# Designing a helical minibinder against ubiquitin-related modifier 1

How do you hold on to a surface that is greasy in one place, charged in another and lined with exposed backbone in between? That is the problem at this site on ubiquitin-related modifier 1 homolog, a small eukaryotic protein. Hydrophobic strand residues lie beside a glycine-containing loop, acidic and basic side chains, and the start of the C-terminal tail. Covering any polar group costs it its water, so a binder generally has to offer something in return.

All structures here are computed, and every change in binding is a model's assessment of a predicted interface rather than a measurement.

Target sequence: MNSELEITLNFSGGAELLFGKIKLHTVKLPSQETWCMKKLLVWIKENLLKERPELFLQGGTVRPGILVLVNNADWELVGQLDYNLQNKDEIVFISTLHGG

Starting binder, 80 residues: GPGESPEERRRRNALISKDLSDLAESFREVVKEGNPAPVRVLKRRILSDIRAYAKQPHLTPEVRRQIRELLELVLAVSNQ

Co-folded model of the target and the binder:
Amino acid sequence: MNSELEITLNFSGGAELLFGKIKLHTVKLPSQETWCMKKLLVWIKENLLKERPELFLQGGTVRPGILVLVNNADWELVGQLDYNLQNKDEIVFISTLHGG
Amino acid sequence: GPGESPEERRRRNALISKDLSDLAESFREVVKEGNPAPVRVLKRRILSDIRAYAKQPHLTPEVRRQIRELLELVLAVSNQ
């Protein structure tokens, strides 16, 4: 039993510009907590996001126009905000918007 | 449609044009990154959006051209 969840985050399609142009982030989260996608989004905003948070999060979820993949599947297939993270999950955020 | 003012029509076409431009840019970036699943998912989303936009009335010639160009862009990338 690992004491940490290891999650890979990939920001793609221009989304990486909000994260200092760094696309791939390996993140370690304490496994004693329950990590749902909603909690992960808050963590991403607080710990990785470099600028213009309104271009990533709106209304407690990703901005419309950002696609989310969990292990190569669209997150709508696994419960979106309610998806509970598992060790070695790969999460991809794809921006379809270039607002400026 | 009937009841849409010329100003509303121009605004609708401008929003579609911006969306098509943004999708093209995002697709080019995702393809450059080389990961098959993001390409596949974004291509599917773009084809769906294009199909929905193509059904709308009173699209400008520019928007129709953008639709065709975006369609050509995504179809040029082989399926994975």

In the starting model, the binder's helix 1 runs along the target's Thr96, Leu97 and His98 and reaches its Ser12, Gly13 and Lys23. Helix 2 faces the target's Leu67, Leu69, Ile94 and Asn72. Each round makes substitutions in the current lead, the best design so far, and is compared with it.

## Round 1: D22H/L42I

The binder's Asp22, in helix 1, lies against the target's Leu97 and His98, while Leu42 in helix 2 only grazes the target's Leu67, Ile94 and Thr96. Together, the substitutions are predicted to be severely damaging. The model cannot place the variant reliably. A bulky ring may fit poorly beside the tail, or a beta-branched isoleucine may disturb helix 2, but the two effects cannot be separated.

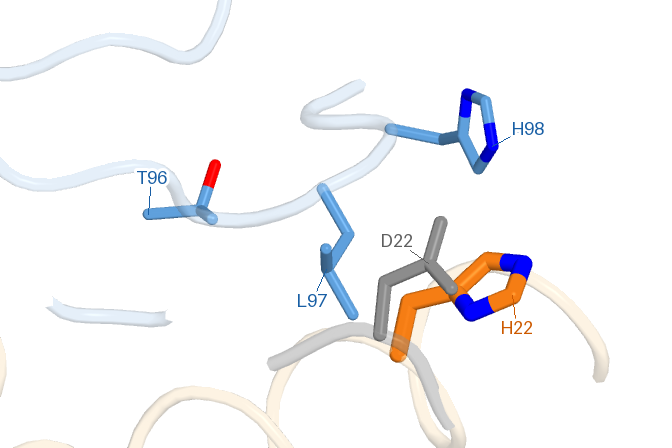
D22H beside the target's Thr96, Leu97 and His98, with the old side chain in gray, the new one in orange and target residues in blue. These views use one predicted model apiece and draw its polar contacts as dashes; only those that persist from model to model count as bonds in the text.

## Round 2: E33D

Glu33, in binder helix 1, hydrogen-bonds to the target's Ser12 and forms a salt bridge with its Lys23, despite sitting near the like-charged Glu16. With aspartate here, predicted binding is much weaker, and no trustworthy pose emerges. The charge is unchanged, so the likely issue is reach: a side chain one methylene shorter may fall short of those partners.

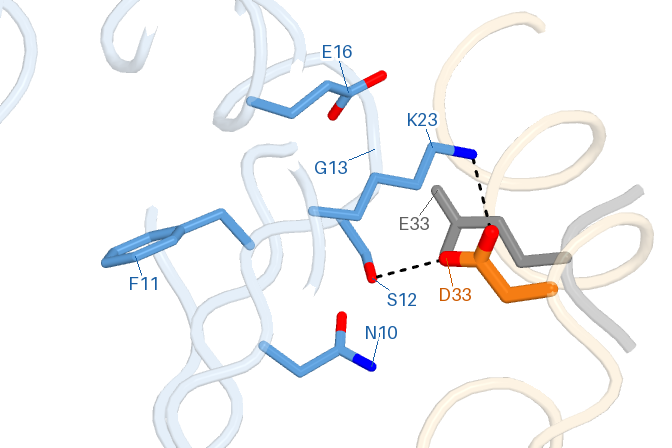
E33D with the target's Asn10, Phe11, Ser12, Gly13, Glu16 and Lys23.

## Round 3: E33K

This substitution reverses the charge of the same glutamate, the partner of the target's Ser12 and Lys23. It is predicted to be tolerated, with no real gain, so the lead stays. However, the binder adopts a different pose, in which Lys33 has no consistent target contact. The result therefore says little about whether lysine suits the original arrangement.

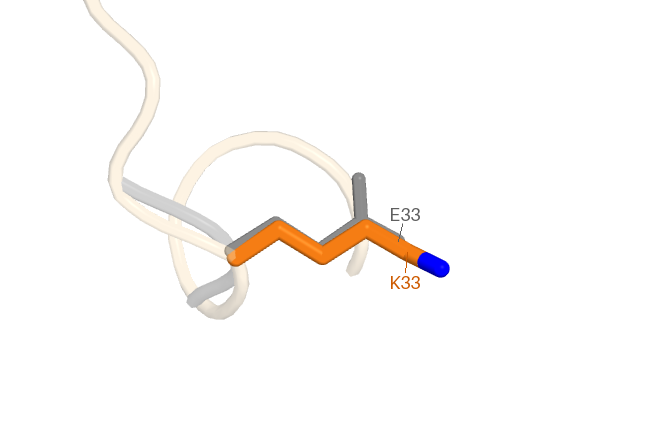
E33K, with the old binder laid onto the new pose and no target residue close enough to draw.

## Round 4: A37M

Ala37, in binder helix 2, rests against the target's loop residue Asn72. Methionine is expected to hurt badly. The docking becomes uncertain, plausibly because the helix approaches this loop too closely to accommodate a long side chain.

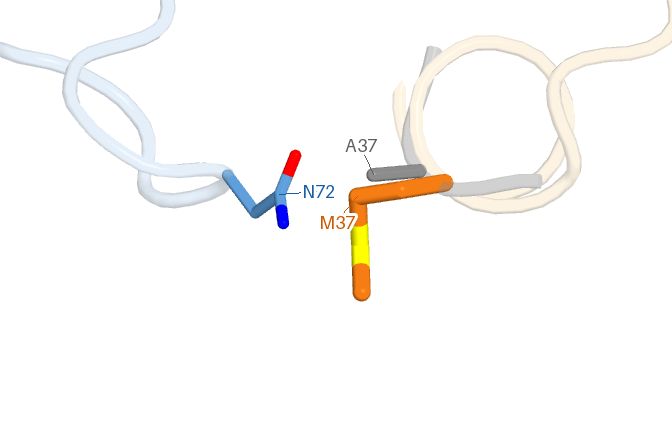
A37M near the target's Asn72, with the variant laid onto the earlier design's pose.

## Round 5: L23A

The binder's Leu23, in helix 1, touches the target's Thr96. The predicted effect of trimming it to alanine is strongly negative, and the complex no longer has a dependable geometry. Threonine offers a methyl group for nonpolar contact, and alanine is probably too small to cover it.

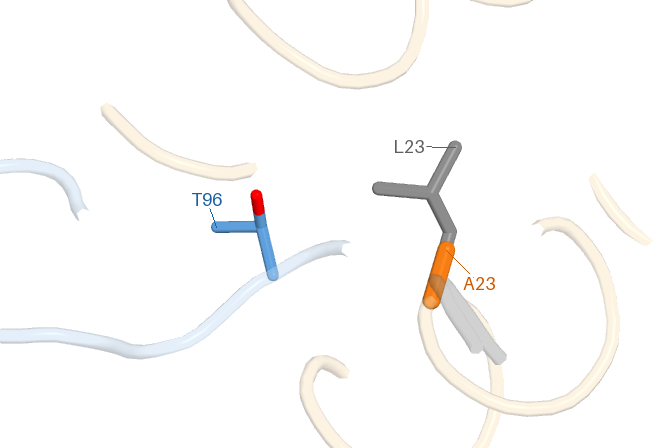
L23A next to the target's Thr96.

## Round 6: S26A

Ser26, in binder helix 1, hydrogen-bonds to the backbone of the target's Gly13 and Ser95 and to His98, and also contacts Thr96. Predicted binding is weaker with alanine. No reliable pose is available to inspect, but the only group removed is the hydroxyl, which suggests that its bridge between the target's loop and tail matters.

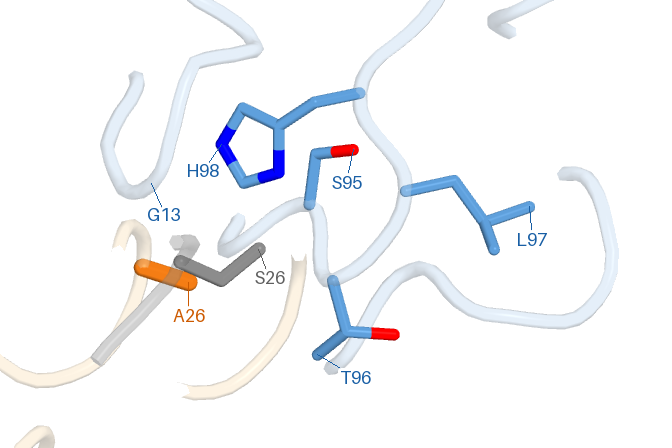
S26A among the target's Gly13, Ser95, Thr96, Leu97 and His98.

## Round 7: E33A

Alanine removes the carboxylate through which the binder's Glu33 engages the target's Ser12 and Lys23. This is predicted to be highly damaging, and the binder's placement becomes uncertain. Any relief from repulsion with the target's Glu16 apparently fails to compensate. Taken with aspartate and lysine, this suggests that the original pose depends on a long acidic side chain here.

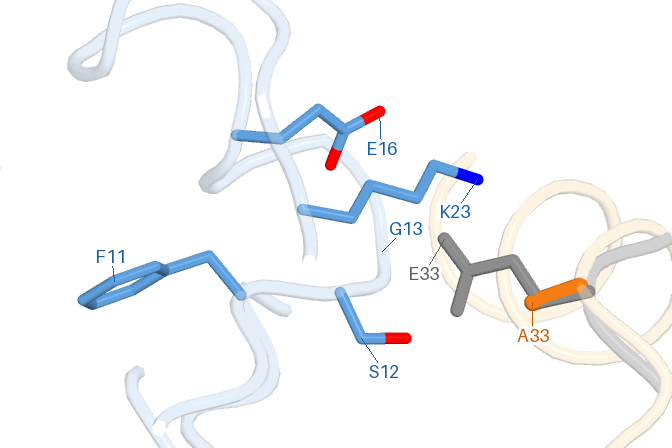
E33A near the target's Phe11, Ser12, Gly13, Glu16 and Lys23, with the variant laid onto the earlier design's pose.

## Round 8: E29N/V41L

Glu29, in binder helix 1, contacts the target's Gly13 and lies near its acidic Glu16. Val41, in helix 2, meets the target's Leu69. The pair of substitutions is expected to hurt considerably, and the model settles on no convincing complex. Removing a like charge sounds attractive on paper, but with leucine arriving at the same time, this round cannot assign the loss to either change.

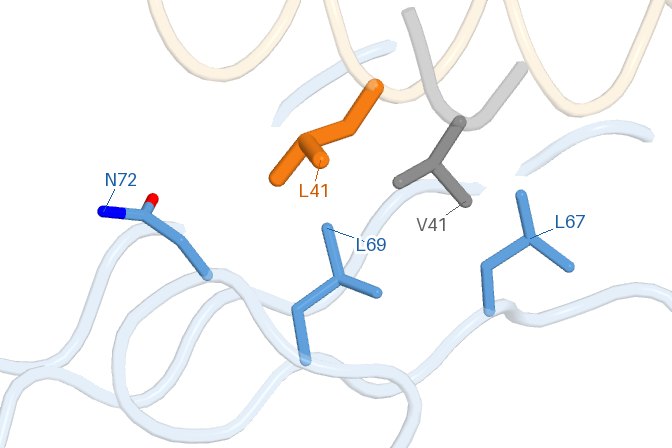
V41L with the target's Leu67, Leu69 and Asn72.

## Round 9: D19E/E29R

The binder's Asp19, in helix 1, has no persistent target contact, while Glu29 again starts beside the target's Gly13 and Glu16. Predicted binding is far weaker for this combination, with no credible pose. Arginine could in principle pair with Glu16, but it also brings bulk and positive charge toward the target's Lys23. That explanation is tentative, since position 19 changes too.

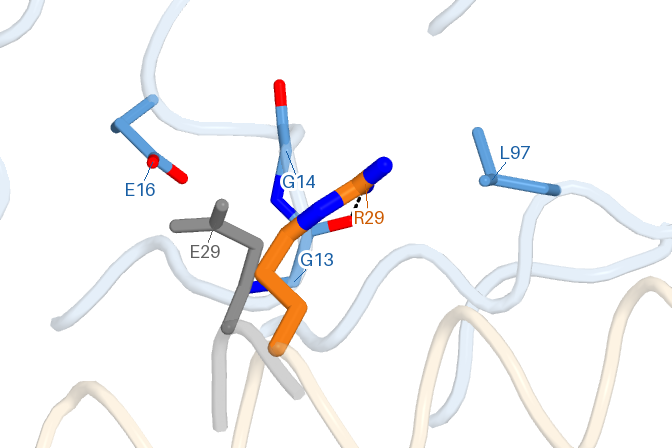
E29R with the target's Gly13, Gly14, Glu16 and Leu97.

## Round 10: R45Y

Arg45, in binder helix 2, leans on the target's Leu67. Tyrosine is predicted to be advantageous, and this variant becomes the current lead. Tyr45 keeps the Leu67 contact and also reaches the target's Thr96. A broad aromatic ring probably covers this largely nonpolar patch better than a flexible, charged side chain does.

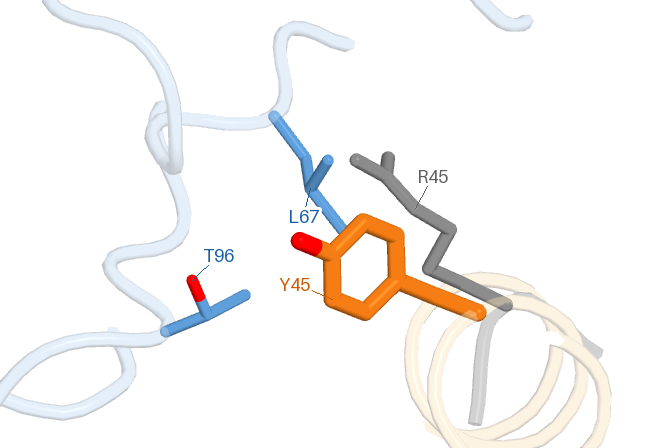
R45Y against the target's Leu67 and Thr96.

## Round 11: E25I

The binder's Glu25, in helix 1, lies against the target's His98 without hydrogen-bonding to it. Switching to isoleucine is expected to help, and it joins Tyr45 in the lead. Ile25 retains the His98 contact, and elsewhere the binder's Arg40 gains a hydrogen bond to the backbone of the target's Asn72. The histidine ring may be better served by a hydrocarbon neighbor, which is cheaper to desolvate than a carboxylate.

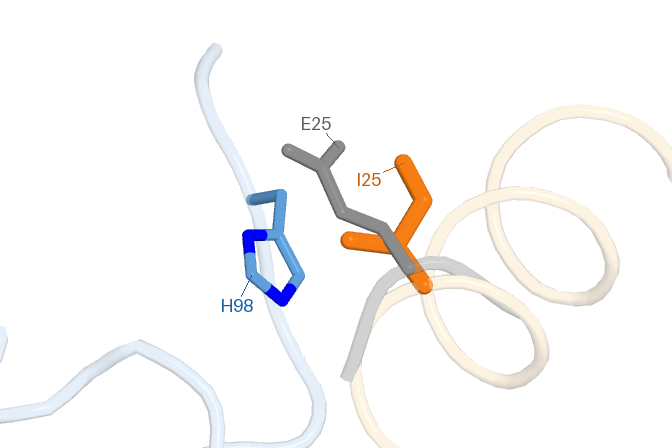
E25I beside the target's His98.

## Round 12: L23F

Phenylalanine now replaces the binder's Leu23, the neighbor of the target's Thr96. Predicted binding is essentially unchanged, so leucine stays. Phe23 makes the same contact and finds no new partner. Together with the alanine result, this suggests that the position needs hydrophobic bulk, and that leucine already supplies enough.

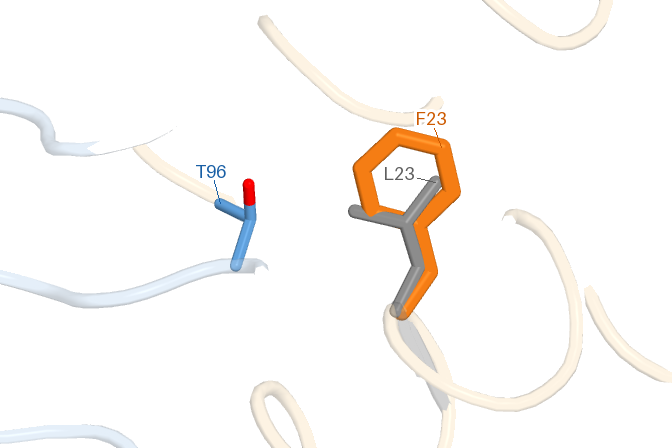
L23F next to the target's Thr96.

## Round 13: V41L

The binder's Val41, which contacts the target's Leu69, is this time changed alone. Leucine is predicted to be tolerated, but offers no clear advantage and is not kept. Leu41 touches the target's Leu67 and Asp74 as well as Leu69. The binder's Arg44 gains a salt bridge to Asp74, while Arg40 loses its bond to the target's Asn72, so the changes may cancel. This casts suspicion on E29N in round 8, although the background has since changed.

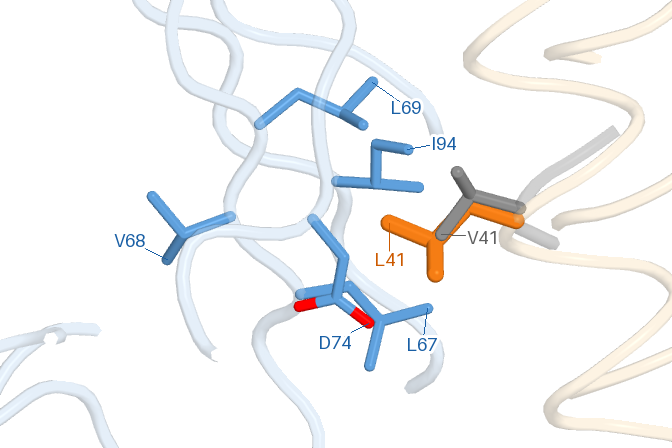
V41L with the target's Leu67, Val68, Leu69, Asp74 and Ile94.

## Round 14: E29D

In the current lead, the binder's Glu29 sits near the target's like-charged Glu16 and makes no steady favorable contact. With aspartate, predicted binding is stronger, and the substitution is carried forward.

Asp29 nestles against the target's Gly13, hydrogen-bonds to its backbone and forms a salt bridge with Lys23, although Glu16 remains close. Elsewhere, the binder's Ser26 gains contact with Gly13 and Arg44 pairs with the target's Asp74, while Glu33 eases away from Ser12 and Glu16. The shorter side chain seems to put the carboxylate where the loop can use it. Contrast position 33, where the same shortening is predicted to be damaging.

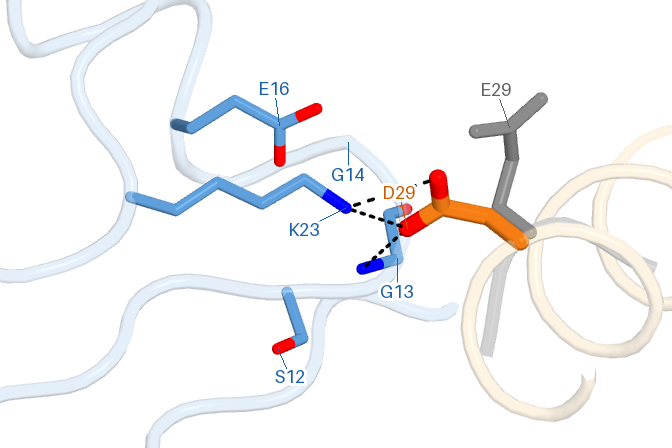
E29D with the target's Ser12, Gly13, Gly14, Glu16 and Lys23.

## Round 15: I25Q/N35Q

The binder's Ile25 touches the target's His98, and Asn35, in the loop between helices 1 and 2, just brushes the target's Asn10. The predicted effect of placing glutamine at both is negative, so the lead is unchanged. Gln25 still meets His98, but Gln35 has no lasting contact, and the binder's Asp29 loses its hydrogen bond to Gly13 and its salt bridge to Lys23. Those losses may explain the result, though either substitution could be the cause.

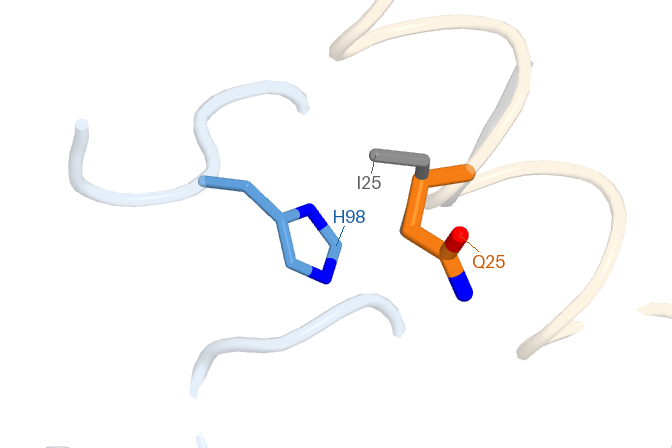
I25Q beside the target's His98.

## Round 16: V31I/A54E

Neither Val31 in binder helix 1 nor Ala54 in helix 2 makes regular contact with the target. The combination is predicted to be advantageous, and both substitutions enter the lead. The new residues stay off the interface too, so contacts do not explain the gain. An effect on the binder's own fold is possible, and neither change can be credited alone.

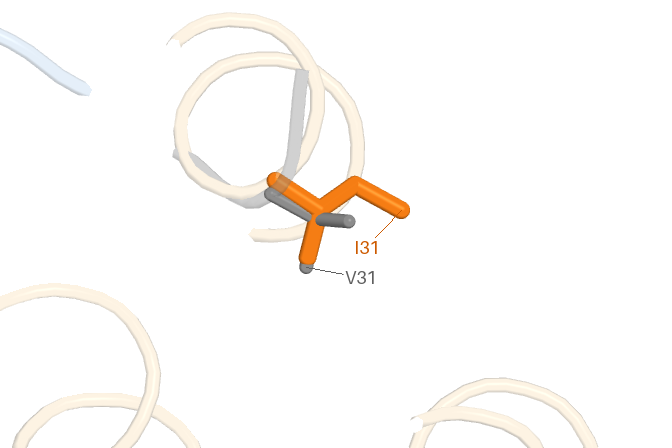
V31I, with no target residue close enough to draw.

## Round 17: N35D

The binder's loop residue Asn35, only marginally in touch with the target's Asn10, becomes the similarly sized but charged aspartate. This is expected to hurt, and asparagine stays. Asp35 makes the same faint contact, so the interface gives no clear explanation. Extra negative charge near the binder's own Glu33, or an altered loop conformation, might contribute.

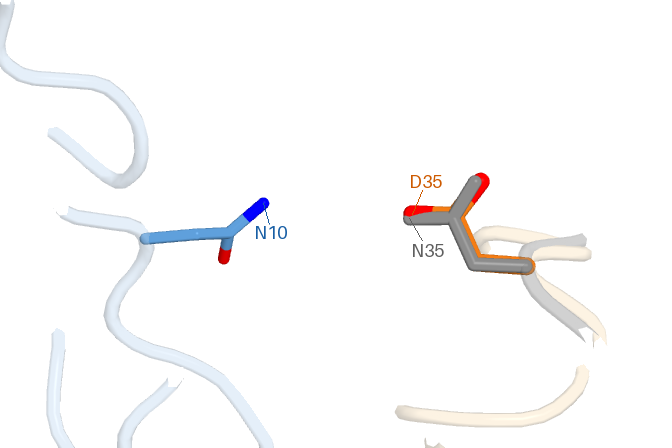
N35D near the target's Asn10.

## Round 18: A37F

Phenylalanine replaces the binder's Ala37, which sits against the target's Asn72. Predicted binding is much weaker, and the variant is dropped. Phe37 touches the target's Leu69 as well as Asn72, but the binder's Glu33 loses its close packing with the target's Lys23. As with methionine, the likely problem is bulk, which may wedge the surfaces apart even while adding a contact.

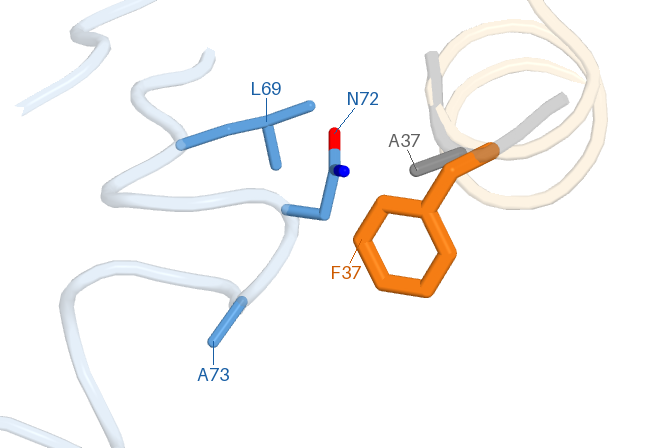
A37F with the target's Leu69, Asn72 and Ala73.

## The resulting design

The best design is the lead from round 16, carrying E25I/E29D/V31I/R45Y/A54E. Its predicted binding is much stronger than that of the starting binder, and the interface is modelled with confidence.

Final sequence: GPGESPEERRRRNALISKDLSDLAISFRDVIKEGNPAPVRVLKRYILSDIRAYEKQPHLTPEVRRQIRELLELVLAVSNQ

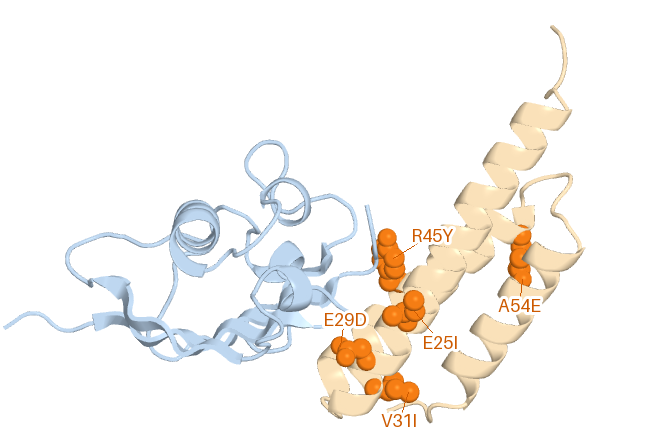
The whole final complex, with the target in pale blue, the binder in pale orange and side chains that differ from the start as orange spheres.

## What this target wants from a binder

Along binder helix 1, the predictions favor precisely placed polar groups. Ser26 supplies a small hydroxyl for the target's Gly13, Ser95 and His98. A short acid at position 29 reaches the Gly13 backbone and Lys23, while a long acid at 33 serves Ser12 and Lys23. The binder's Lys18 and Asp22 also hydrogen-bond to the backbone of the target's His98, though neither is tested alone.

Around these, the predictions favor nonpolar cover: leucine or phenylalanine at binder position 23 for the target's Thr96, isoleucine at 25 for His98, and tyrosine at 45 for Leu67 and Thr96. The binder's Pro38 and Val41 cover the target's Leu69, with leucine tolerated at 41 in the later background. Ile31 and Glu54 are favored as a pair, for reasons the interface does not reveal.

The predictions argue against enlarging the binder's Ala37, reducing Leu23 or Ser26 to alanine, shortening Glu33 or making Asn35 acidic. They also give no support for abandoning the acid at 29 just because the target's Glu16 is nearby. At this site, a side chain's reach appears to matter as much as its charge.